# Design review: a minibinder against a bacterial ABC transporter domain

One valine stands out in this site on a bacterial ABC transporter domain-containing protein: the starting binder both pairs with its backbone and packs side chains against it. All structures and outcomes here come from computational prediction, and none is measured.

Target sequence: MISVEHLTKRYGPHTAVDDVSFRCEPGTVTGFLGPNGAGKSTTMRMICGLTPPTAGGATVGGVPYRRLPNPGRHVGVLLDASAQHPGRTGRETLALAAQIMGVDRGRVGELLDLVGLDTAAARKRVRAYSLGMRQRLGLAYALLGDPRVLILDEPANGLDPEGIFWMRSVLRGFADRGGTVLLSSHLLREVEAVADRLVVIGAGGSWPTAPRRSCWPVPAPGYGRWSRRSWSGRSPPPASRSPGSTTAR

Starting design, a 69-residue minibinder: MPRTYRATATLENGRRVHDVEMNVFSGSAETTVEDAAAILREVAPDYRAKIEVVDGDRVYDAEVEAADQ

Folding the sequences together gives this model.
Amino acid sequence: MISVEHLTKRYGPHTAVDDVSFRCEPGTVTGFLGPNGAGKSTTMRMICGLTPPTAGGATVGGVPYRRLPNPGRHVGVLLDASAQHPGRTGRETLALAAQIMGVDRGRVGELLDLVGLDTAAARKRVRAYSLGMRQRLGLAYALLGDPRVLILDEPANGLDPEGIFWMRSVLRGFADRGGTVLLSSHLLREVEAVADRLVVIGAGGSWPTAPRRSCWPVPAPGYGRWSRRSWSGRSPPPASRSPGSTTAR
Amino acid sequence: MPRTYRATATLENGRRVHDVEMNVFSGSAETTVEDAAAILREVAPDYRAKIEVVDGDRVYDAEVEAADQ
Repeated sequence: MISVEHLTKRYGPHTAVDDVSFRCEPGTVTGFLGPNGAGKSTTMRMICGLTPPTAGGATVGGVPYRRLPNPGRHVGVLLDASAQHPGRTGRETLALAAQIMGVDRGRVGELLDLVGLDTAAARKRVRAYSLGMRQRLGLAYALLGDPRVLILDEPANGLDPEGIFWMRSVLRGFADRGGTVLLSSHLLREVEAVADRLVVIGAGGSWPTAPRRSCWPVPAPGYGRWSRRSWSGRSPPPASRSPGSTTAR
Repeated sequence: MPRTYRATATLENGRRVHDVEMNVFSGSAETTVEDAAAILREVAPDYRAKIEVVDGDRVYDAEVEAADQ
């Protein structure tokens, strides 16, 4: 259902997404793993037509996202829960979207119930929502058009353990009904119970600098390889104002 | 340009086993193994990992221990 082929995004000399390829099959949950800053959100934004790729491409249901008529009826998207209008209530947010998509009004109430936003919560303005409430509202919004595909950026973020369990159940049910789910996480523990497949990304090169070389023991011959010690500690100490290794400002 | 090598990994923690597709590239197949290991320590600290990069006839591998718990 989702196909990503050699997807690349560069911002000047910086490569934010480097030659990413994977597929998400109908009836499956694909976990999309990487450290924060590894290009997870940028990849999802390119799949959803919000950011043009520098190279490569992506399709949903065999076509680029931008060619989908009424895309909310095909693809449910949660990319930035904080982007919801802060002056609207949760109910108003869903009701407006339902009207635009041509979705029955009864769907709004069903989805509020599904995501655990009771009448009192649904009447609050989004500015008063916790991150967890915004994530729940965002999932309801993503499901509103009765899509076949879900693309969710960090959907467990802001949820307590009970909420994470509930979210897994919703996503498992969606996939079991033939839906396709792509969700991102920076921790396998958050998605391991629900994901059928795992894809890991990194933008290439070293991750943010570990402590100086003095923090890494000099290994004996043959010892510094992937034993019980991390290779991430190989960065040299900053000599002066080294830009990539500053920890405090 | 498409790369001629790809990293794969098997993660395990005594209860679960995952085969993982890695979309991680660095300046060489050998440094790609190192970068893949660093990523897995961050995103999957509870898991042991066996990582492999095949580059033509050469195979580079590494094992990562789970973090102490």

That valine is target Val200, in the strand that runs alongside the binder's second strand. Nearby, the binder's helix and the following loop cover target Pro35 and Leu188. Each variant alters only the binder, and is built from and compared with the baseline, the best design so far.

## The helix and the outlying positions

The first variant has asparagine in place of Arg15 and leucine in place of Asp61, two residues with no steady target contact. The modelled interface deteriorates. Leu61 lies against target Trp226 and Trp231, and Asn15 grazes target Arg249, but the binder shifts and its Arg3 loses a salt bridge to target Asp18. The new hydrophobic packing may not repay that displacement.

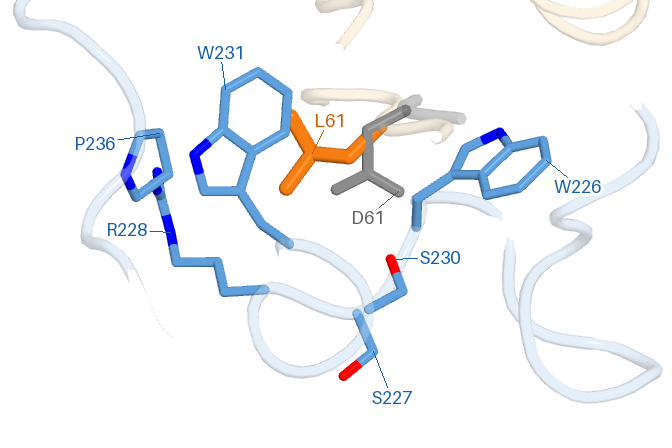
Leucine (orange) in place of Asp61 (gray), with target residues including Trp226 and Trp231 in blue. Here and below, any dashes link polar atoms that lie close in one sampled model; some don't hold up in repeat predictions, and the text doesn't count them.

Next come arginine in place of Glu34, which rests on target Trp226, and glutamate in place of Asp68, which has no lasting partner. The pair is predicted to be harmful. Arg34 only brushes target Trp216, Glu68 stays free, and binder Arg3 again loses its salt bridge. Reversing a charge on the helix may disturb how it sits.

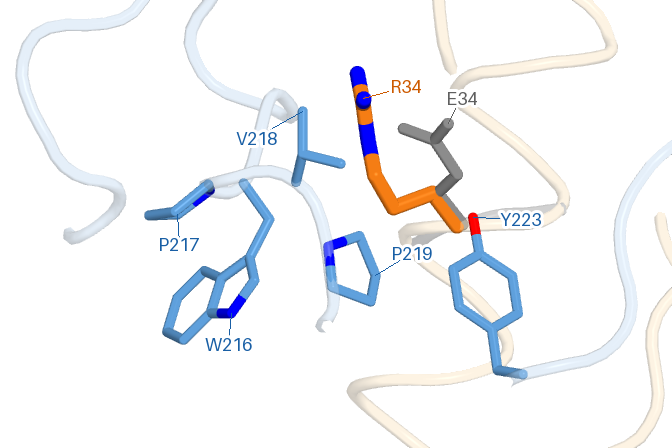
Arginine in place of Glu34, near target Trp216 and Tyr223.

Another variant puts tyrosine in place of both Ala62 and Glu65, neither of which engages the target. The modelled interface deteriorates sharply. Tyr62 reaches target Trp226, Tyr65 finds no partner, and binder Pro2 leaves target His6. These small changes do not explain so large a loss.

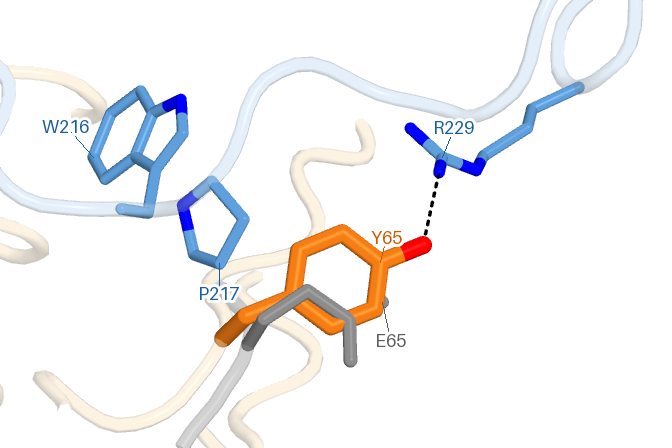
Tyrosine in place of Glu65, with target Trp216, Pro217 and Arg229.

Methionine in place of Ala37, which touches target Trp226, is paired with threonine in place of the unengaged Glu65. The prediction is that they are harmful. Neither new residue holds a contact, and the binder shifts, perhaps because methionine cannot fit where alanine sits.

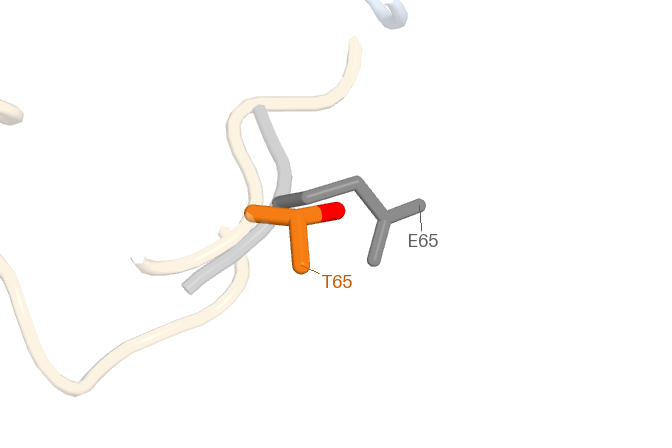
Threonine in place of Glu65, with no target residue close enough to draw.

Tyrosine in place of Arg41, which skims target Trp226 and Arg229 to Trp231, comes with glutamate in place of the contact-free Ala62. Here the modelled interface deteriorates. Tyr41 meets target Ala210 and Pro211, and Glu62 forms a salt bridge with target Arg212. These gains may come at the cost of a less favorable overall pose.

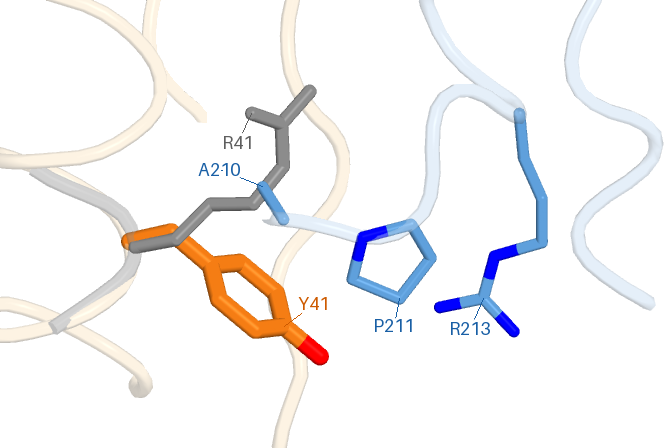
Tyrosine in place of Arg41, beside target Ala210, Pro211 and Arg213.

## The paired strand and its surroundings

Binder Asn23 packs against target Val20 and Ile201, hydrogen-bonds to the backbone of target Ser21, and pairs its own backbone with target Val200 and Gly202. Valine in place of Asn23 is combined with leucine in place of Ser26, which grazes target Gly205. The combination is predicted to be harmful. In a different pose, Val23 pairs with target Leu198 and Val200, while Leu26 brushes target Gly202. The strand appears to slip out of register, suggesting that side chain 23 helps position it.

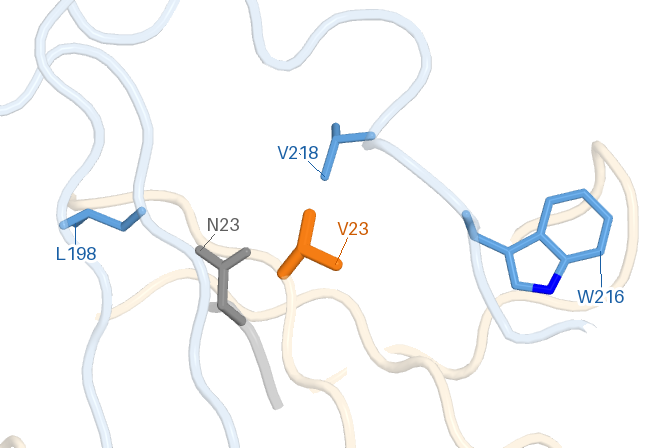
Valine in place of Asn23, with target Leu198, Trp216 and Val218.

The next variant has aspartate in place of Ala38, which lightly touches target Trp207, and leucine in place of the unengaged Ala62. The modelled interface deteriorates greatly. Asp38 has no partner, Leu62 just reaches target Arg228 and Arg229, and binder Glu21 loses its backbone bond to target Leu198. Aspartate's poor fit within helices could contribute, though its effect is not isolated.

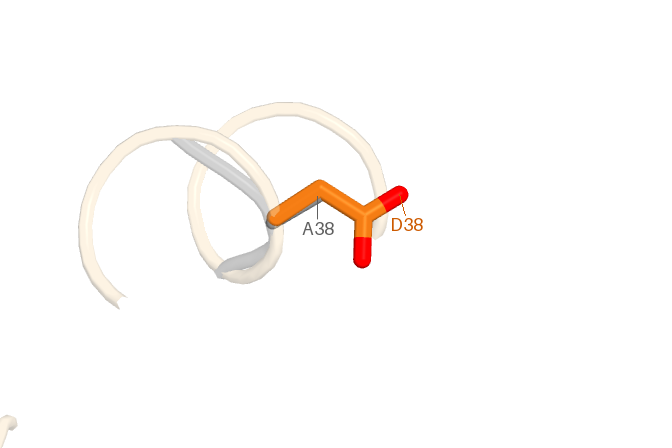
Aspartate in place of Ala38, with no target residue near enough to show.

Aspartate in place of the strand-pairing Asn23 is tried with serine in place of Phe25, which lies on target Asp19. Together they are predicted to be very harmful. The binder adopts another pose, where Ser25 hydrogen-bonds to target Asp18 but Asp23 merely skims target Ser21 and Val200, its backbone pairing gone. A charge beside hydrophobic residues and the loss of an aromatic ring are both plausible causes.

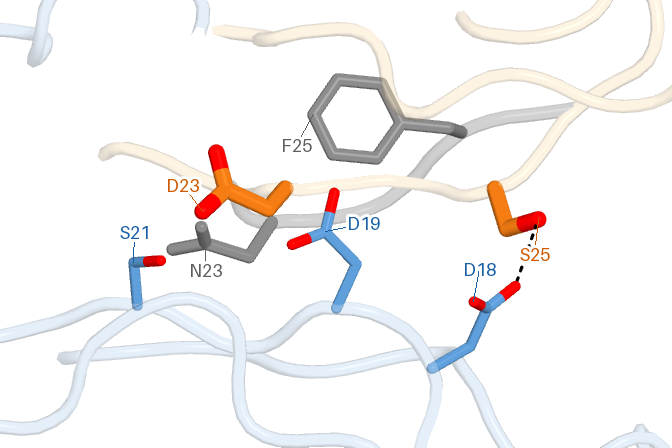
Aspartate in place of Asn23 and serine in place of Phe25, with target Asp18, Asp19 and Ser21.

With arginine in place of Phe25, the neighbor of target Asp19, and leucine in place of the free Ala62, the modelled interface deteriorates. Arg25 forms a salt bridge with target Asp18 as binder Arg3 loses its own. Leu62 holds no contact, and binder Asn23 leaves target Val20. The variant seems to trade one salt bridge for another while giving up packing.

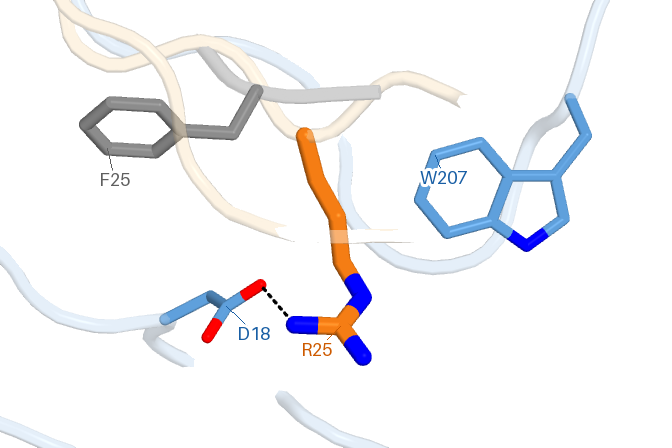
Arginine in place of Phe25, with target Asp18 and Trp207.

Tyrosine in place of Phe25 adds a hydroxyl by target Asp19, while methionine in place of Ile39 alters the contact with target Pro35 and Trp207. This pair is predicted to be strongly harmful. Tyr25 packs against target Asp18 and Asp19 and bonds to the latter's backbone. Met39 keeps target Pro35 but exchanges Trp207 for Gly202. The cost of stripping water from a hydroxyl, or of ordering a flexible methionine, may be responsible.

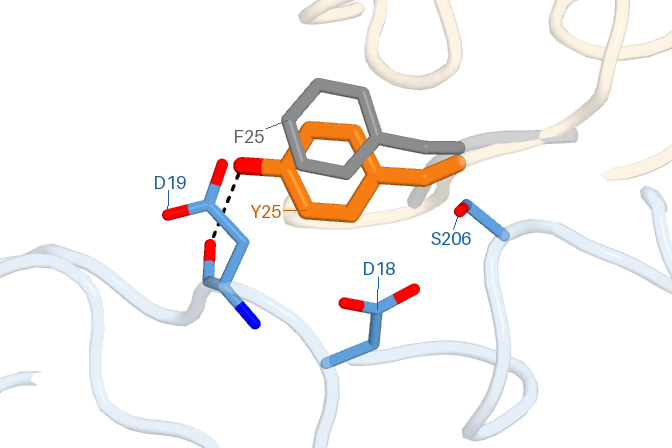
Tyrosine in place of Phe25, near target Asp18, Asp19 and Ser206.

## The binder's loops

Binder Arg16 rests on target Glu192 and Ala193, bonding to the former's backbone, and binder Asp46 grazes target Arg189. With proline in place of Arg16 and glutamine in place of Asp46, the modelled interface deteriorates severely. The binder docks differently, with Gln46 against target Arg189 and Pro16 out of contact. Proline cannot donate a hydrogen bond and restricts the backbone, so it may release this end of the interface.

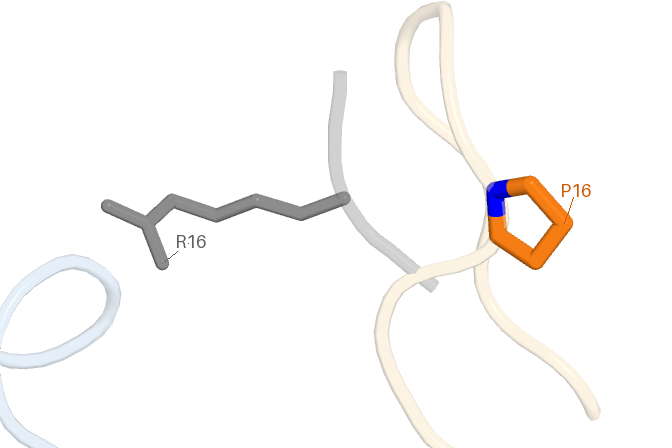
Proline in place of Arg16, with no target residue within drawing range.

Still on the starting design, leucine in place of Ala62 joins proline in place of Glu65, both at positions without steady contacts. The modelled interface improves, and this variant becomes the baseline. Neither new residue engages the target, but the pose shifts and binder Thr4 gains hydrogen bonds to the backbone and side chain of target Asp18. Binder Pro2, Arg3 and Phe25 lose their earlier contacts. The benefit is presumably indirect, perhaps from a stiffer binder tail, and neither substitution can be credited alone.

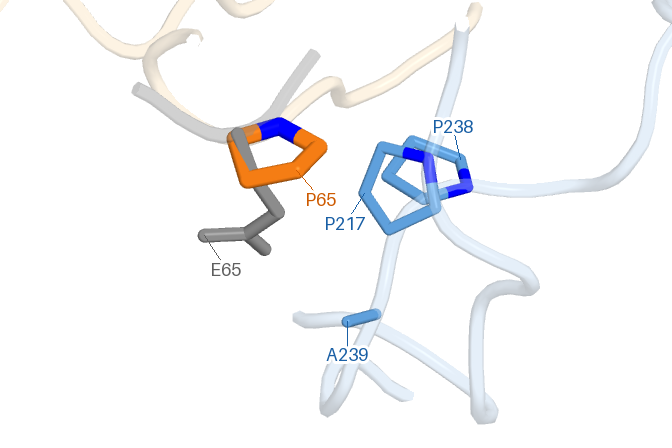
Proline in place of Glu65, with target Pro217, Pro238 and Ala239.

## The strand pairing and the target helix

In this baseline, binder Asn23 retains its hydrogen bonds and its packing against target Val20, while binder Asp61 brushes target Ser245. Phenylalanine in place of Asn23, with glutamate in place of Asp61, is predicted to be helpful, and both are carried forward. Phe23 preserves the backbone pairing and spreads across target Val20, Ser21, Val199 and Ile201, whereas Glu61 has no steady partner. Binder Phe25 now reaches target Thr15, and binder Leu40 meets target Val200. A ring covering this largely hydrophobic patch is the likeliest explanation, although the substitutions are not tested separately.

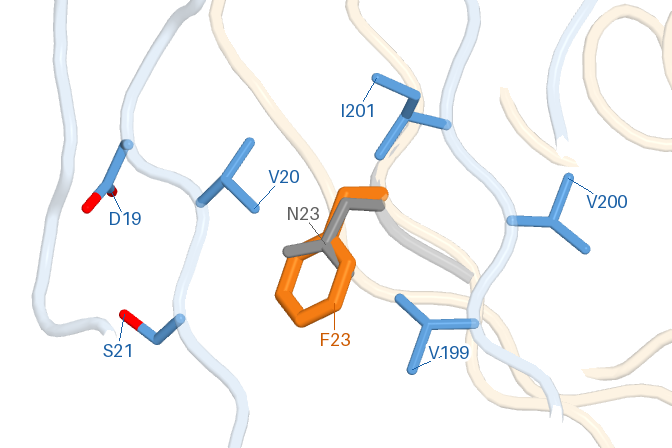
Phenylalanine in place of Asn23, among target Val20, Ser21, Val199 and Ile201.

Glycine in place of Asp46, now salt-bridged to target Arg189, accompanies aspartate in place of the unengaged Gln69. The pair is predicted to be harmless but brings no clear gain, so the baseline stands. Neither new residue holds a contact, and binder Leu40 leaves target Val200. Binder Arg16 and His18 gain polar bonds to target Glu192, which may offset the lost salt bridge.

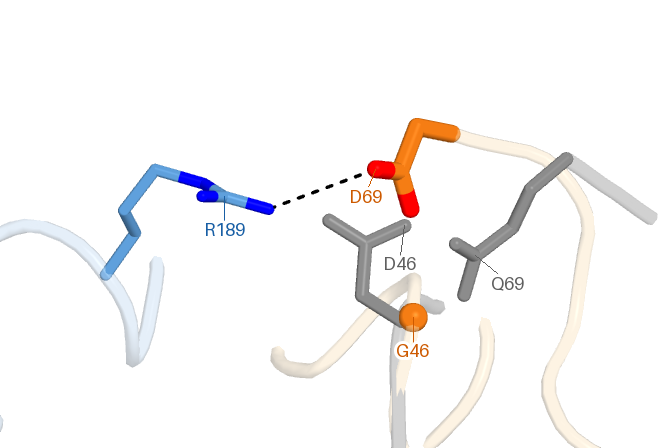
Aspartate in place of Gln69 and glycine in place of Asp46, with target Arg189.

Binder Glu21 pairs its backbone with target Leu198 and Val200, and binder Tyr47 lies on target Leu188 while hydrogen-bonding to target Glu192. Given tyrosine in place of Glu21 and leucine in place of Tyr47, the modelled interface deteriorates steeply. In the new pose, Tyr21 meets target Trp226 and loses the bond to target Leu198. Leu47 still touches target Leu188 but has no hydroxyl for target Glu192. Either missing hydrogen bond could underlie the rearrangement.

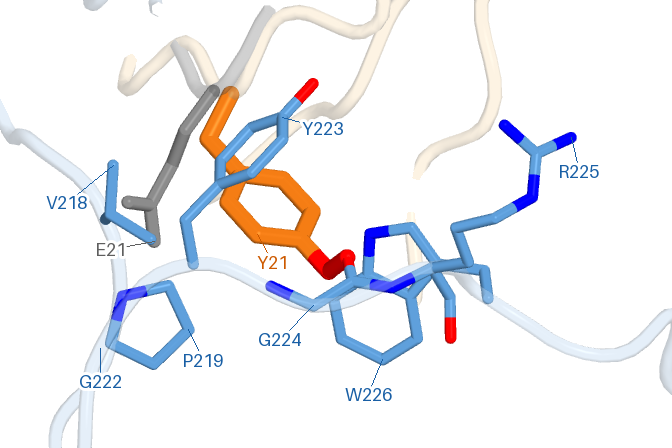
Tyrosine in place of Glu21, near target Tyr223, Arg225 and Trp226.

## The whole interface

The best design has phenylalanine in place of Asn23, glutamate in place of Asp61, leucine in place of Ala62 and proline in place of Glu65. Its modelled interface improves greatly on the start and is predicted with confidence.

Final sequence: MPRTYRATATLENGRRVHDVEMFVFSGSAETTVEDAAAILREVAPDYRAKIEVVDGDRVYELEVPAADQ

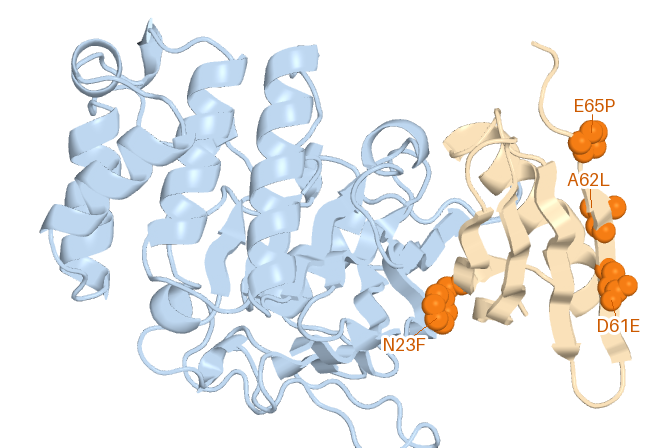
The final complex, with the target pale blue, the binder pale orange and the side chains that differ from the start as orange spheres.

The predictions favor a binder strand whose positions 21, 23 and 25 pair through the backbone with the target from Leu198 to Gly204, while hydrophobic binder Val20, Met22 and Leu40 surround target Val200. They favor phenylalanine at both 23 and 25, although all the evidence comes from paired substitutions. The best model also keeps hydrophobic Ile39 and Val43 over target Pro35, Arg16 beside target Glu192, and Tyr47 spanning target Leu188 and Glu192. Binder Thr4 supplies hydrogen bonds to target Asp18, while the salt bridge from binder Asp46 appears dispensable.

The predictions disfavor variants with valine or aspartate at binder position 23, polar groups at 25, proline at 16, or disrupted strand pairing. New packing against target Trp226 appears only in poorer variants, and an added salt bridge is no assurance of a better modelled interface.